The target is a bacterial L-rhamnose 1-epimerase.

Target sequence: MKRFGSVVRLRPEKEAEYRQLHAEVWPQVLDRITRSNIRNFTIFLRDGLLFSYLEYVGSDYDADMEAIAQDPHTREWWALTDLCQERMATSPDSQWAPMEQVFHHD

Starting nanobody binder, numbered sequentially along its chain: EVQLVESGGGLVQPGRSLTLSCAASGFTAEDALTGWYRQAPGKQRELVAAISLRYTDYADSVKGRFTISRDNAKNSIYLQMNSLRPEDTALYYCAADIRLFPEGKSYWGQGTQVTVSS

Structure prediction before any mutation:
Amino acid sequence: MKRFGSVVRLRPEKEAEYRQLHAEVWPQVLDRITRSNIRNFTIFLRDGLLFSYLEYVGSDYDADMEAIAQDPHTREWWALTDLCQERMATSPDSQWAPMEQVFHHD
Amino acid sequence: EVQLVESGGGLVQPGRSLTLSCAASGFTAEDALTGWYRQAPGKQRELVAAISLRYTDYADSVKGRFTISRDNAKNSIYLQMNSLRPEDTALYYCAADIRLFPEGKSYWGQGTQVTVSS
């Protein structure tokens, strides 16, 4: 199992839209996430920042992530959520800035 | 190699129009979140317009005046700027976020200067 934490800025004028989208995530998007061996995918919001956490429980990470990238429902979903988010000024190389894991307890 | 090359900037009078172009290479622009940012002297860089798949969005300050578009055959992104104002004076950057779940990868062009002055 691998754990991933990431952060991105939420555009303040898009907060209501972002919350509305995530109140009822499309079933096909959820299914793709599950089938790509992702568990406990969680997004937190504080002070205009979105913090994501997920666990990967599969055996072929690259294949599972590629399956997400090629899914037509996920691509349409991303087109909507992309416009609500703003990349971190301190992370020029990534849309969602990766966070270092500093502690874990089962 | 991913590259973004902006062109079309220049000096124009208020009320005139300009078209910015961004030639993308090393990735398929249709598959990415692409857009235009600008930075005026002494200010923070701000989003101007963004396009993802077929959806677009704009900063409030440019709505109704600017239009973003993408030409998939040329792998290029455009910003049509109409009714230009002195406050639109800035260095304009093309940017792309390529989706590599969960984080993605971001690229910036070098910028093209737009100056709106009488």
């Amino acid at each position: 199992m691998k754990r991933f934490g990431s952060v991105v800025r939420l555009r303040p004028e898009k907060e209501a839209e972002y919350r509305q989208l995530h109140a009822e995530v499309w079933p096909q998007v959820l299914d793709r996430i599950t089938r790509s061996n992702i568990r406990n995918f969680t997004i937190f919001l504080r002070d205009g920042l979105l913090f994501s956490y997920l666990e990967y429980v599969g055996s072929d990470y690259d294949a599972d992530m590629e399956a997400i990238a090629q899914d037509p429902h996920t691509r349409e979903w991303w087109a909507l959520t992309d416009l609500c988010q703003e990349r971190m000024a301190t992370s020029p190389d990534s849309q969602w800035a990766p966070m270092e894991q500093v502690f874990h307890h089962d | 190699e991913v590259q973004l090359v902006e062109s079309g900037g220049g000096l124009v009078q208020p009320g005139r129009s300009l078209t910015l172009s961004c030639a993308a290479s090393g990735f398929t622009a249709e598959d990415a979140l692409t857009g235009w940012y600008r930075q005026a002297p002494g200010k923070q860089r701000e989003l101007v317009a963004a396009i993802s798949l077929r959806y677009t969005d704009y900063a409030d300050s440019v709505k109704g005046r600017f239009t973003i578009s993408r030409d998939n055959a040329k792998n290029s992104i455009y910003l049509q700027m109409n009714s230009l104002r002195p406050e639109d004076t800035a260095l304009y950057y093309c940017a792309a976020d390529i989706r590599l779940f969960p984080e993605g990868k971001s690229y910036w062009g070098q910028g093209t200067q737009v100056t709106v002055s009488s």

All structures and binding outcomes here are computed predictions, not measurements.

What does Ala50Trp do in the binder's CDR2, where the alanine only grazes the target's Leu83?

Prediction: The predicted affinity falls sharply below that of the starting design. The variant cannot be placed reliably on the target, so its contacts are unknown. The bulky indole probably needs more room than this position offers.

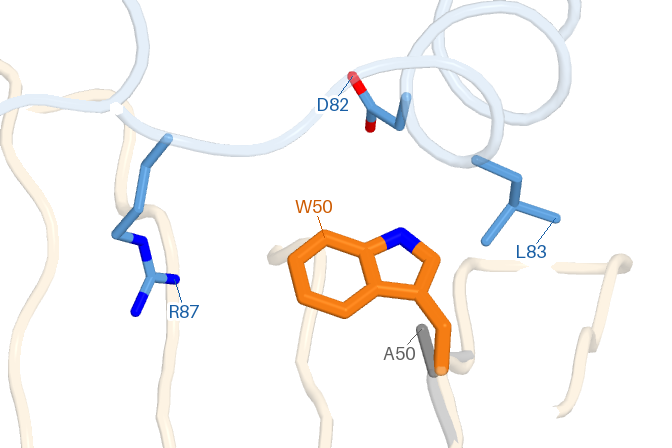
Ala50Trp, laid onto the earlier pose, with the old side chain gray, the new one orange, and target Asp82, Leu83 and Arg87 blue. Dashes in these pictures mark polar contacts in a single prediction; the discussion ignores those that don't recur across predictions.

In CDR3, Gly104 brushes the target's Asp93, Ser94 and Gln95. What follows from Gly104Lys?

Prediction: The predicted affinity is about the same, and glycine stays. Lysine forms a salt bridge with target Asp82, and meets target Trp96 through packing and a backbone hydrogen bond. Some packing is lost elsewhere, which may cancel these gains.

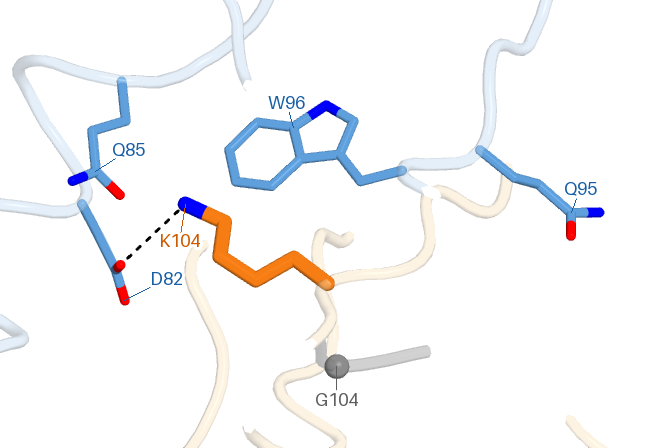
Gly104Lys beside target Asp82, Gln95 and Trp96.

Binder Tyr55 hydrogen-bonds to target Glu76 and lies against it, Ala79 and Leu80, while binder Tyr107 has no steady contact. How do Tyr55Ala and Tyr107Leu fare together?

Prediction: The predicted effect is negative, and neither edit is kept. No dependable pose emerges. Losing the Tyr55 ring from the target helix is a plausible cause, but this trial cannot separate the edits.

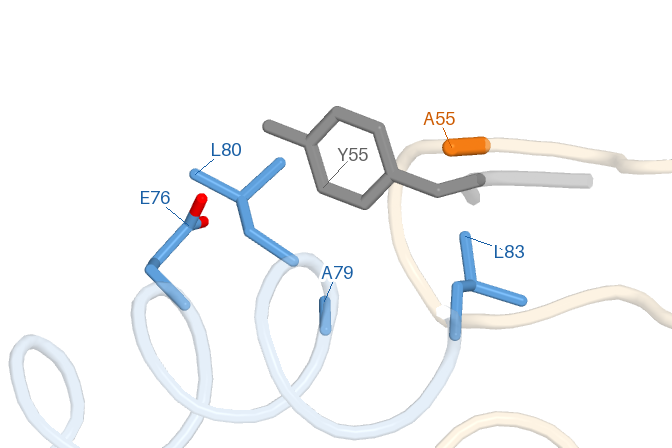
Tyr55Ala beside target Glu76, Ala79 and Leu80.

What about Asp57Ser, at a CDR2 aspartate that forms salt bridges with target Arg11 and Lys14 and touches Leu83?

Prediction: There is a large fall in predicted affinity, so the starting design remains the best design so far. The variant's pose is uncertain, but a neutral hydroxyl is probably a poor substitute for a carboxylate facing these positive side chains.

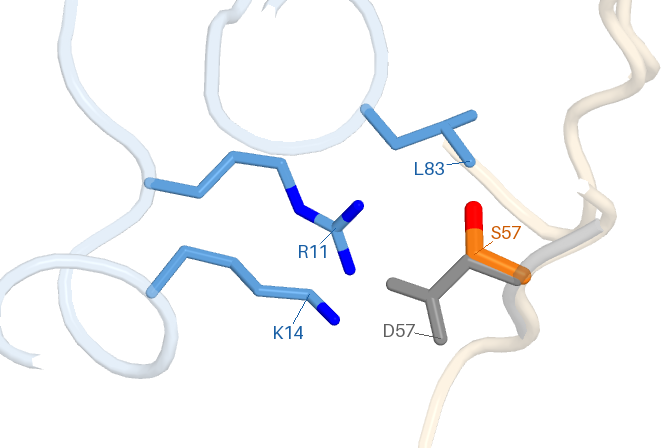
Asp57Ser, laid onto the earlier pose, with target Arg11, Lys14 and Leu83.

Glu103 in CDR3 pairs its backbone with those of target Gln95 and Trp96 and rests against Pro98. What happens when Glu103Asp shortens it?

Prediction: The predicted effect is neutral, and the edit is not kept. Aspartate loses those contacts and only skims target Asp93, while packing shifts elsewhere. The contacts do not explain why so little changes overall.

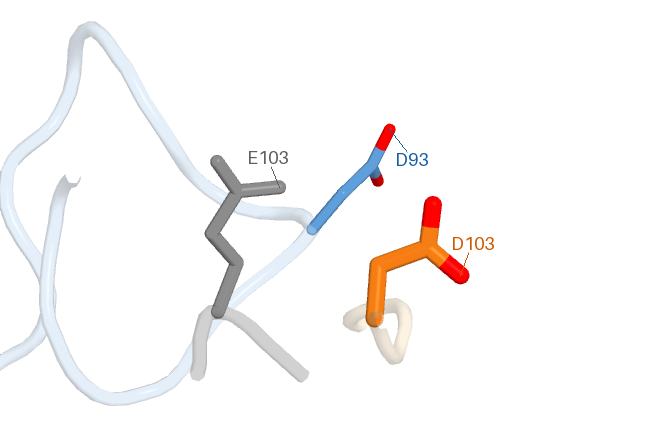
Glu103Asp near target Asp93, with the old binder laid onto the new pose.

What comes of Ser52Ala, at a CDR2 serine that sits against target Ala79?

Prediction: The predicted affinity rises greatly, making this the best design so far. Alanine keeps the same contact, and a methyl group probably suits this nonpolar spot better than a hydroxyl that must shed water. Binder Arg99 also gains a hydrogen bond and packing with target Gln95, which may contribute.

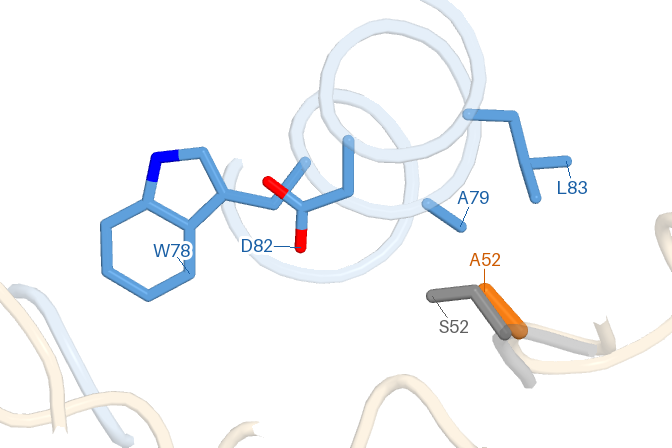
Ser52Ala among target Trp78, Ala79, Asp82 and Leu83.

Binder Ser106 hydrogen-bonds to target Arg87 and the Asp93 backbone, and lies against Asp93 and Ser94. With Ser52Ala carried forward, what does Ser106Asp do?

Prediction: The predicted effect is strongly negative, and serine stays. Aspartate does form a salt bridge with target Arg87, but the binder loses contacts with target Gln95 and Phe4. The cost of burying a charge against a loop that carries the target's own Asp93 may outweigh the new pairing.

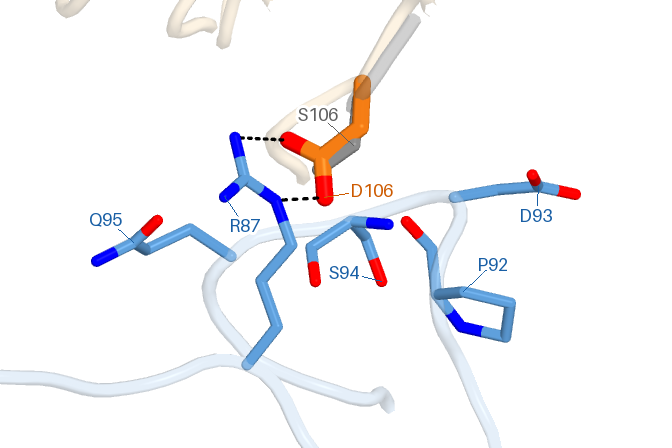
Ser106Asp with target Arg87, Pro92, Asp93 and Ser94.

Binder Arg99 contacts target Trp78 and Gln95 and forms a salt bridge with Asp82, while binder Glu103 meets target Gln95, Trp96 and Pro98. What if Arg99Tyr and Glu103Ser are combined?

Prediction: Little changes in predicted affinity, and the pair is set aside. Tyrosine still lies against target Trp78 and now hydrogen-bonds to Asp82, while serine retains the backbone bonds to target Gln95 and Trp96. Each may be an adequate substitute, or their effects may offset.

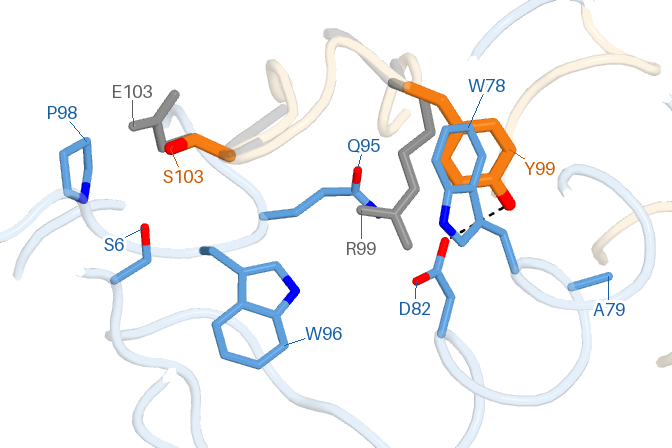
Arg99Tyr and Glu103Ser with target Trp78, Asp82, Gln95 and Trp96.

How does Pro102Val fare, at a CDR3 proline that touches target Phe4?

Prediction: The predicted affinity holds roughly level, so proline remains. Valine reaches target Phe41 and Leu54 instead, while binder Glu103 trades its backbone bonds to target Gln95 and Trp96 for contact with Tyr61. The loop seems to exchange one workable fit for another.

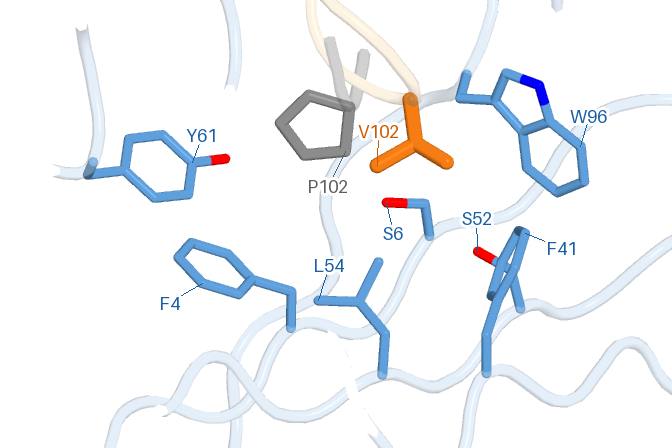
Pro102Val with target Phe4, Phe41, Leu54 and Tyr61.

Binder Glu103 has backbone bonds to target Gln95 and Trp96 and leans on Trp96 and Pro98. What is the effect of Glu103Tyr?

Prediction: The predicted affinity rises, and the edit joins Ser52Ala in the best design so far. Tyrosine preserves the backbone bonds and settles against target Ser6 and Pro98. The gain could come from the ring's packing or from removing a charge that has no salt-bridge partner.

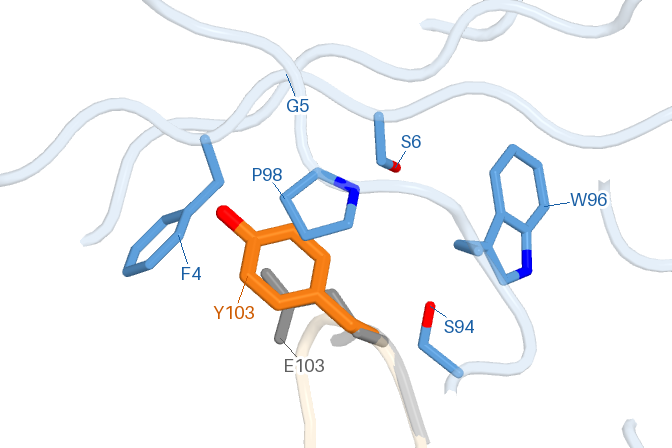
Glu103Tyr beside target Ser6, Trp96 and Pro98.

What does Arg99Ser do, given that the binder's arginine lies along target Trp78 and Gln95 and pairs with Asp82?

Prediction: A fall in predicted affinity leaves arginine in place. Serine makes only glancing contact with target Gln95. It is probably too short to reach target Trp78 and Asp82, which both arginine and tyrosine engage.

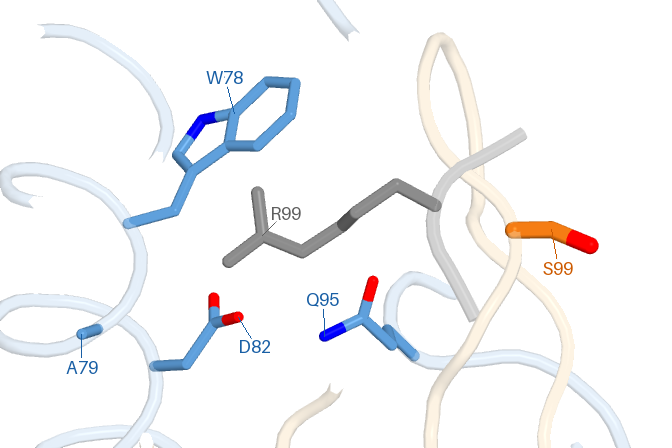
Arg99Ser with target Trp78, Asp82 and Gln95.

Binder Gly104 skims the target loop from Asp93 to Gln95, and binder Ser106 contacts target Arg87, Asp93 and Ser94. What results from Gly104Ser with Ser106Thr?

Prediction: The predicted effect is positive, and both edits enter the best design so far. The new serine hydrogen-bonds to the backbone of target Gln95 and Trp96, as binder Tyr103 gives up its own bonds there. Threonine fits against target Arg87 and Asp93 and bonds to the backbone of Asp93 and Ser94. These small polar residues may steady CDR3 against the target loop, though neither can be credited alone.

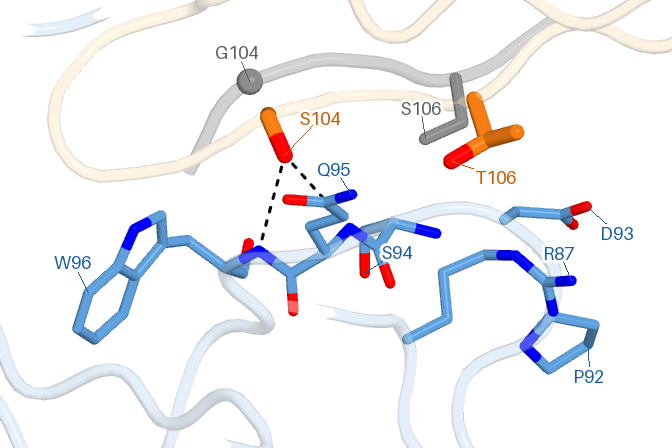
Gly104Ser and Ser106Thr with target Arg87, Asp93, Ser94, Gln95 and Trp96.

Binder Tyr103 still rests on target Ser6 and Pro98. How does Tyr103Glu fare in this new setting?

Prediction: The predicted affinity falls, and tyrosine is retained. Glutamate touches target Pro98 but loses Ser6. As in the earlier comparison, either reduced packing or an unpaired charge could be responsible.

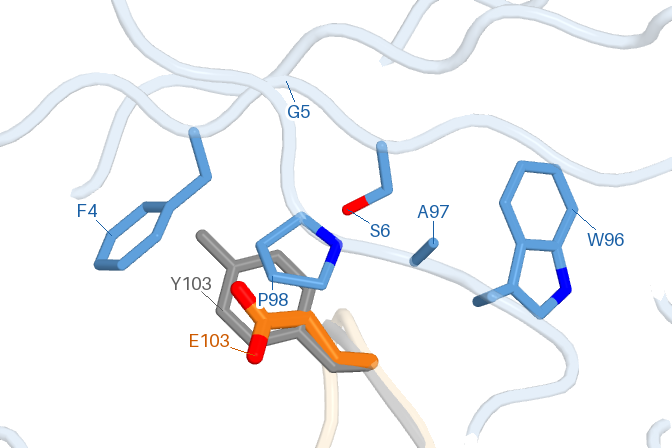
Tyr103Glu near target Ser6, Trp96 and Pro98.

And what of Tyr103Ser, which replaces the same ring against target Ser6 and Pro98?

Prediction: The predicted affinity is essentially unchanged, so tyrosine stays. Serine touches target Trp96 instead, and the hydrogen bonds of binder Ser104 rearrange. Since a small neutral residue does about as well as a large one, glutamate's disadvantage more likely lies in its charge than in the missing ring.

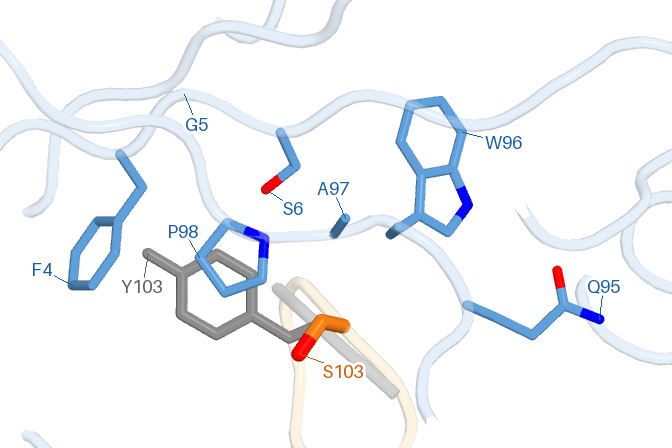
Tyr103Ser near target Ser6, Gln95, Trp96 and Pro98.

Binder Thr106 sits against target Arg87 and Asp93 and bonds to the Asp93 and Ser94 backbone. What follows from Thr106Tyr?

Prediction: The predicted affinity falls steeply, and the edit is dropped. Tyrosine still contacts target Arg87 and Asp93 but loses the bond to Ser94. Binder Trp108 loses its bond to target Pro92, and binder Asp97 comes close to the like charge of target Asp82. The larger ring probably pushes its neighbours out of position.

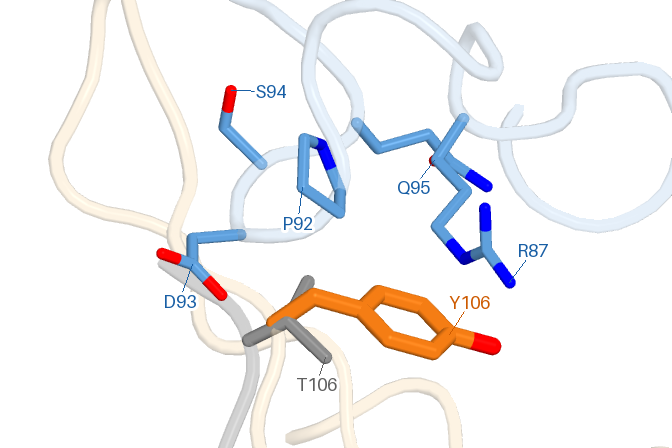
Thr106Tyr with target Arg87, Pro92, Asp93 and Ser94.

What does Phe101Ala do, at a CDR3 ring surrounded by target Ile38, Phe41, Leu54, Met65, Ile68 and Trp78?

Prediction: The predicted effect is large and negative, so phenylalanine stays. Alanine reaches only target Met65, and binder Ser104 loses its bonds to target Trp96. Leaving this hydrophobic pocket mostly empty is the likely cost.

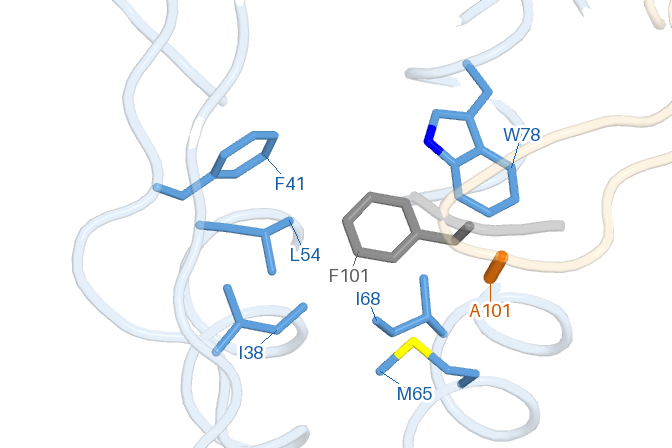
Phe101Ala among target Ile38, Phe41, Leu54, Met65, Ile68 and Trp78.

Which design ranks highest overall?

The variant carrying Ser52Ala, Glu103Tyr, Gly104Ser and Ser106Thr does, with a confidently modelled interface and a predicted affinity far above that of the start.

Its sequence: EVQLVESGGGLVQPGRSLTLSCAASGFTAEDALTGWYRQAPGKQRELVAAIALRYTDYADSVKGRFTISRDNAKNSIYLQMNSLRPEDTALYYCAADIRLFPYSKTYWGQGTQVTVSS

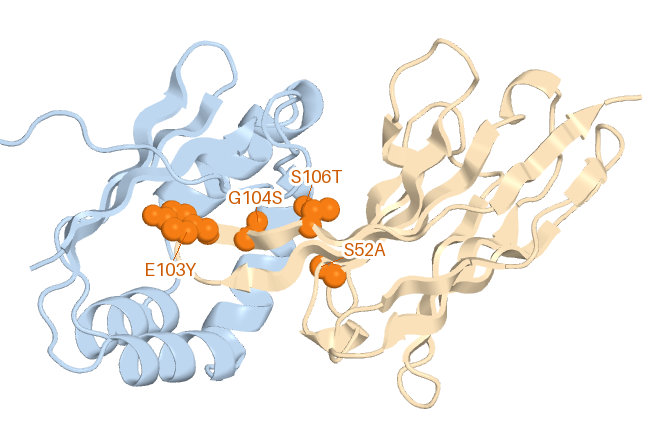
The whole final complex, with the target pale blue, the binder pale orange and the side chains that differ from the start as orange spheres.

What does this target want from a binder?

In the binder's CDR3, the predictions favor a large hydrophobic side chain, Phe101, in the target's pocket, and a residue at 99 long enough to lie against target Trp78 and bond to Asp82. They favor a neutral residue at binder position 103, whether tyrosine or serine, and the small polar pair Ser104 and Thr106 along the target backbone from Asp93 to Trp96.

In CDR2, they favor the small, nonpolar Ala52 against target Ala79, and the binder's acidic Asp57 facing target Arg11 and Lys14. Binder Tyr55 probably helps too, although it is changed only alongside another edit.

The predictions argue against trimming binder positions 57, 99 or 101, and against a bulky ring at 50 or 106. They also disfavor glutamate at 103 and aspartate at 106, even though the latter makes a salt bridge.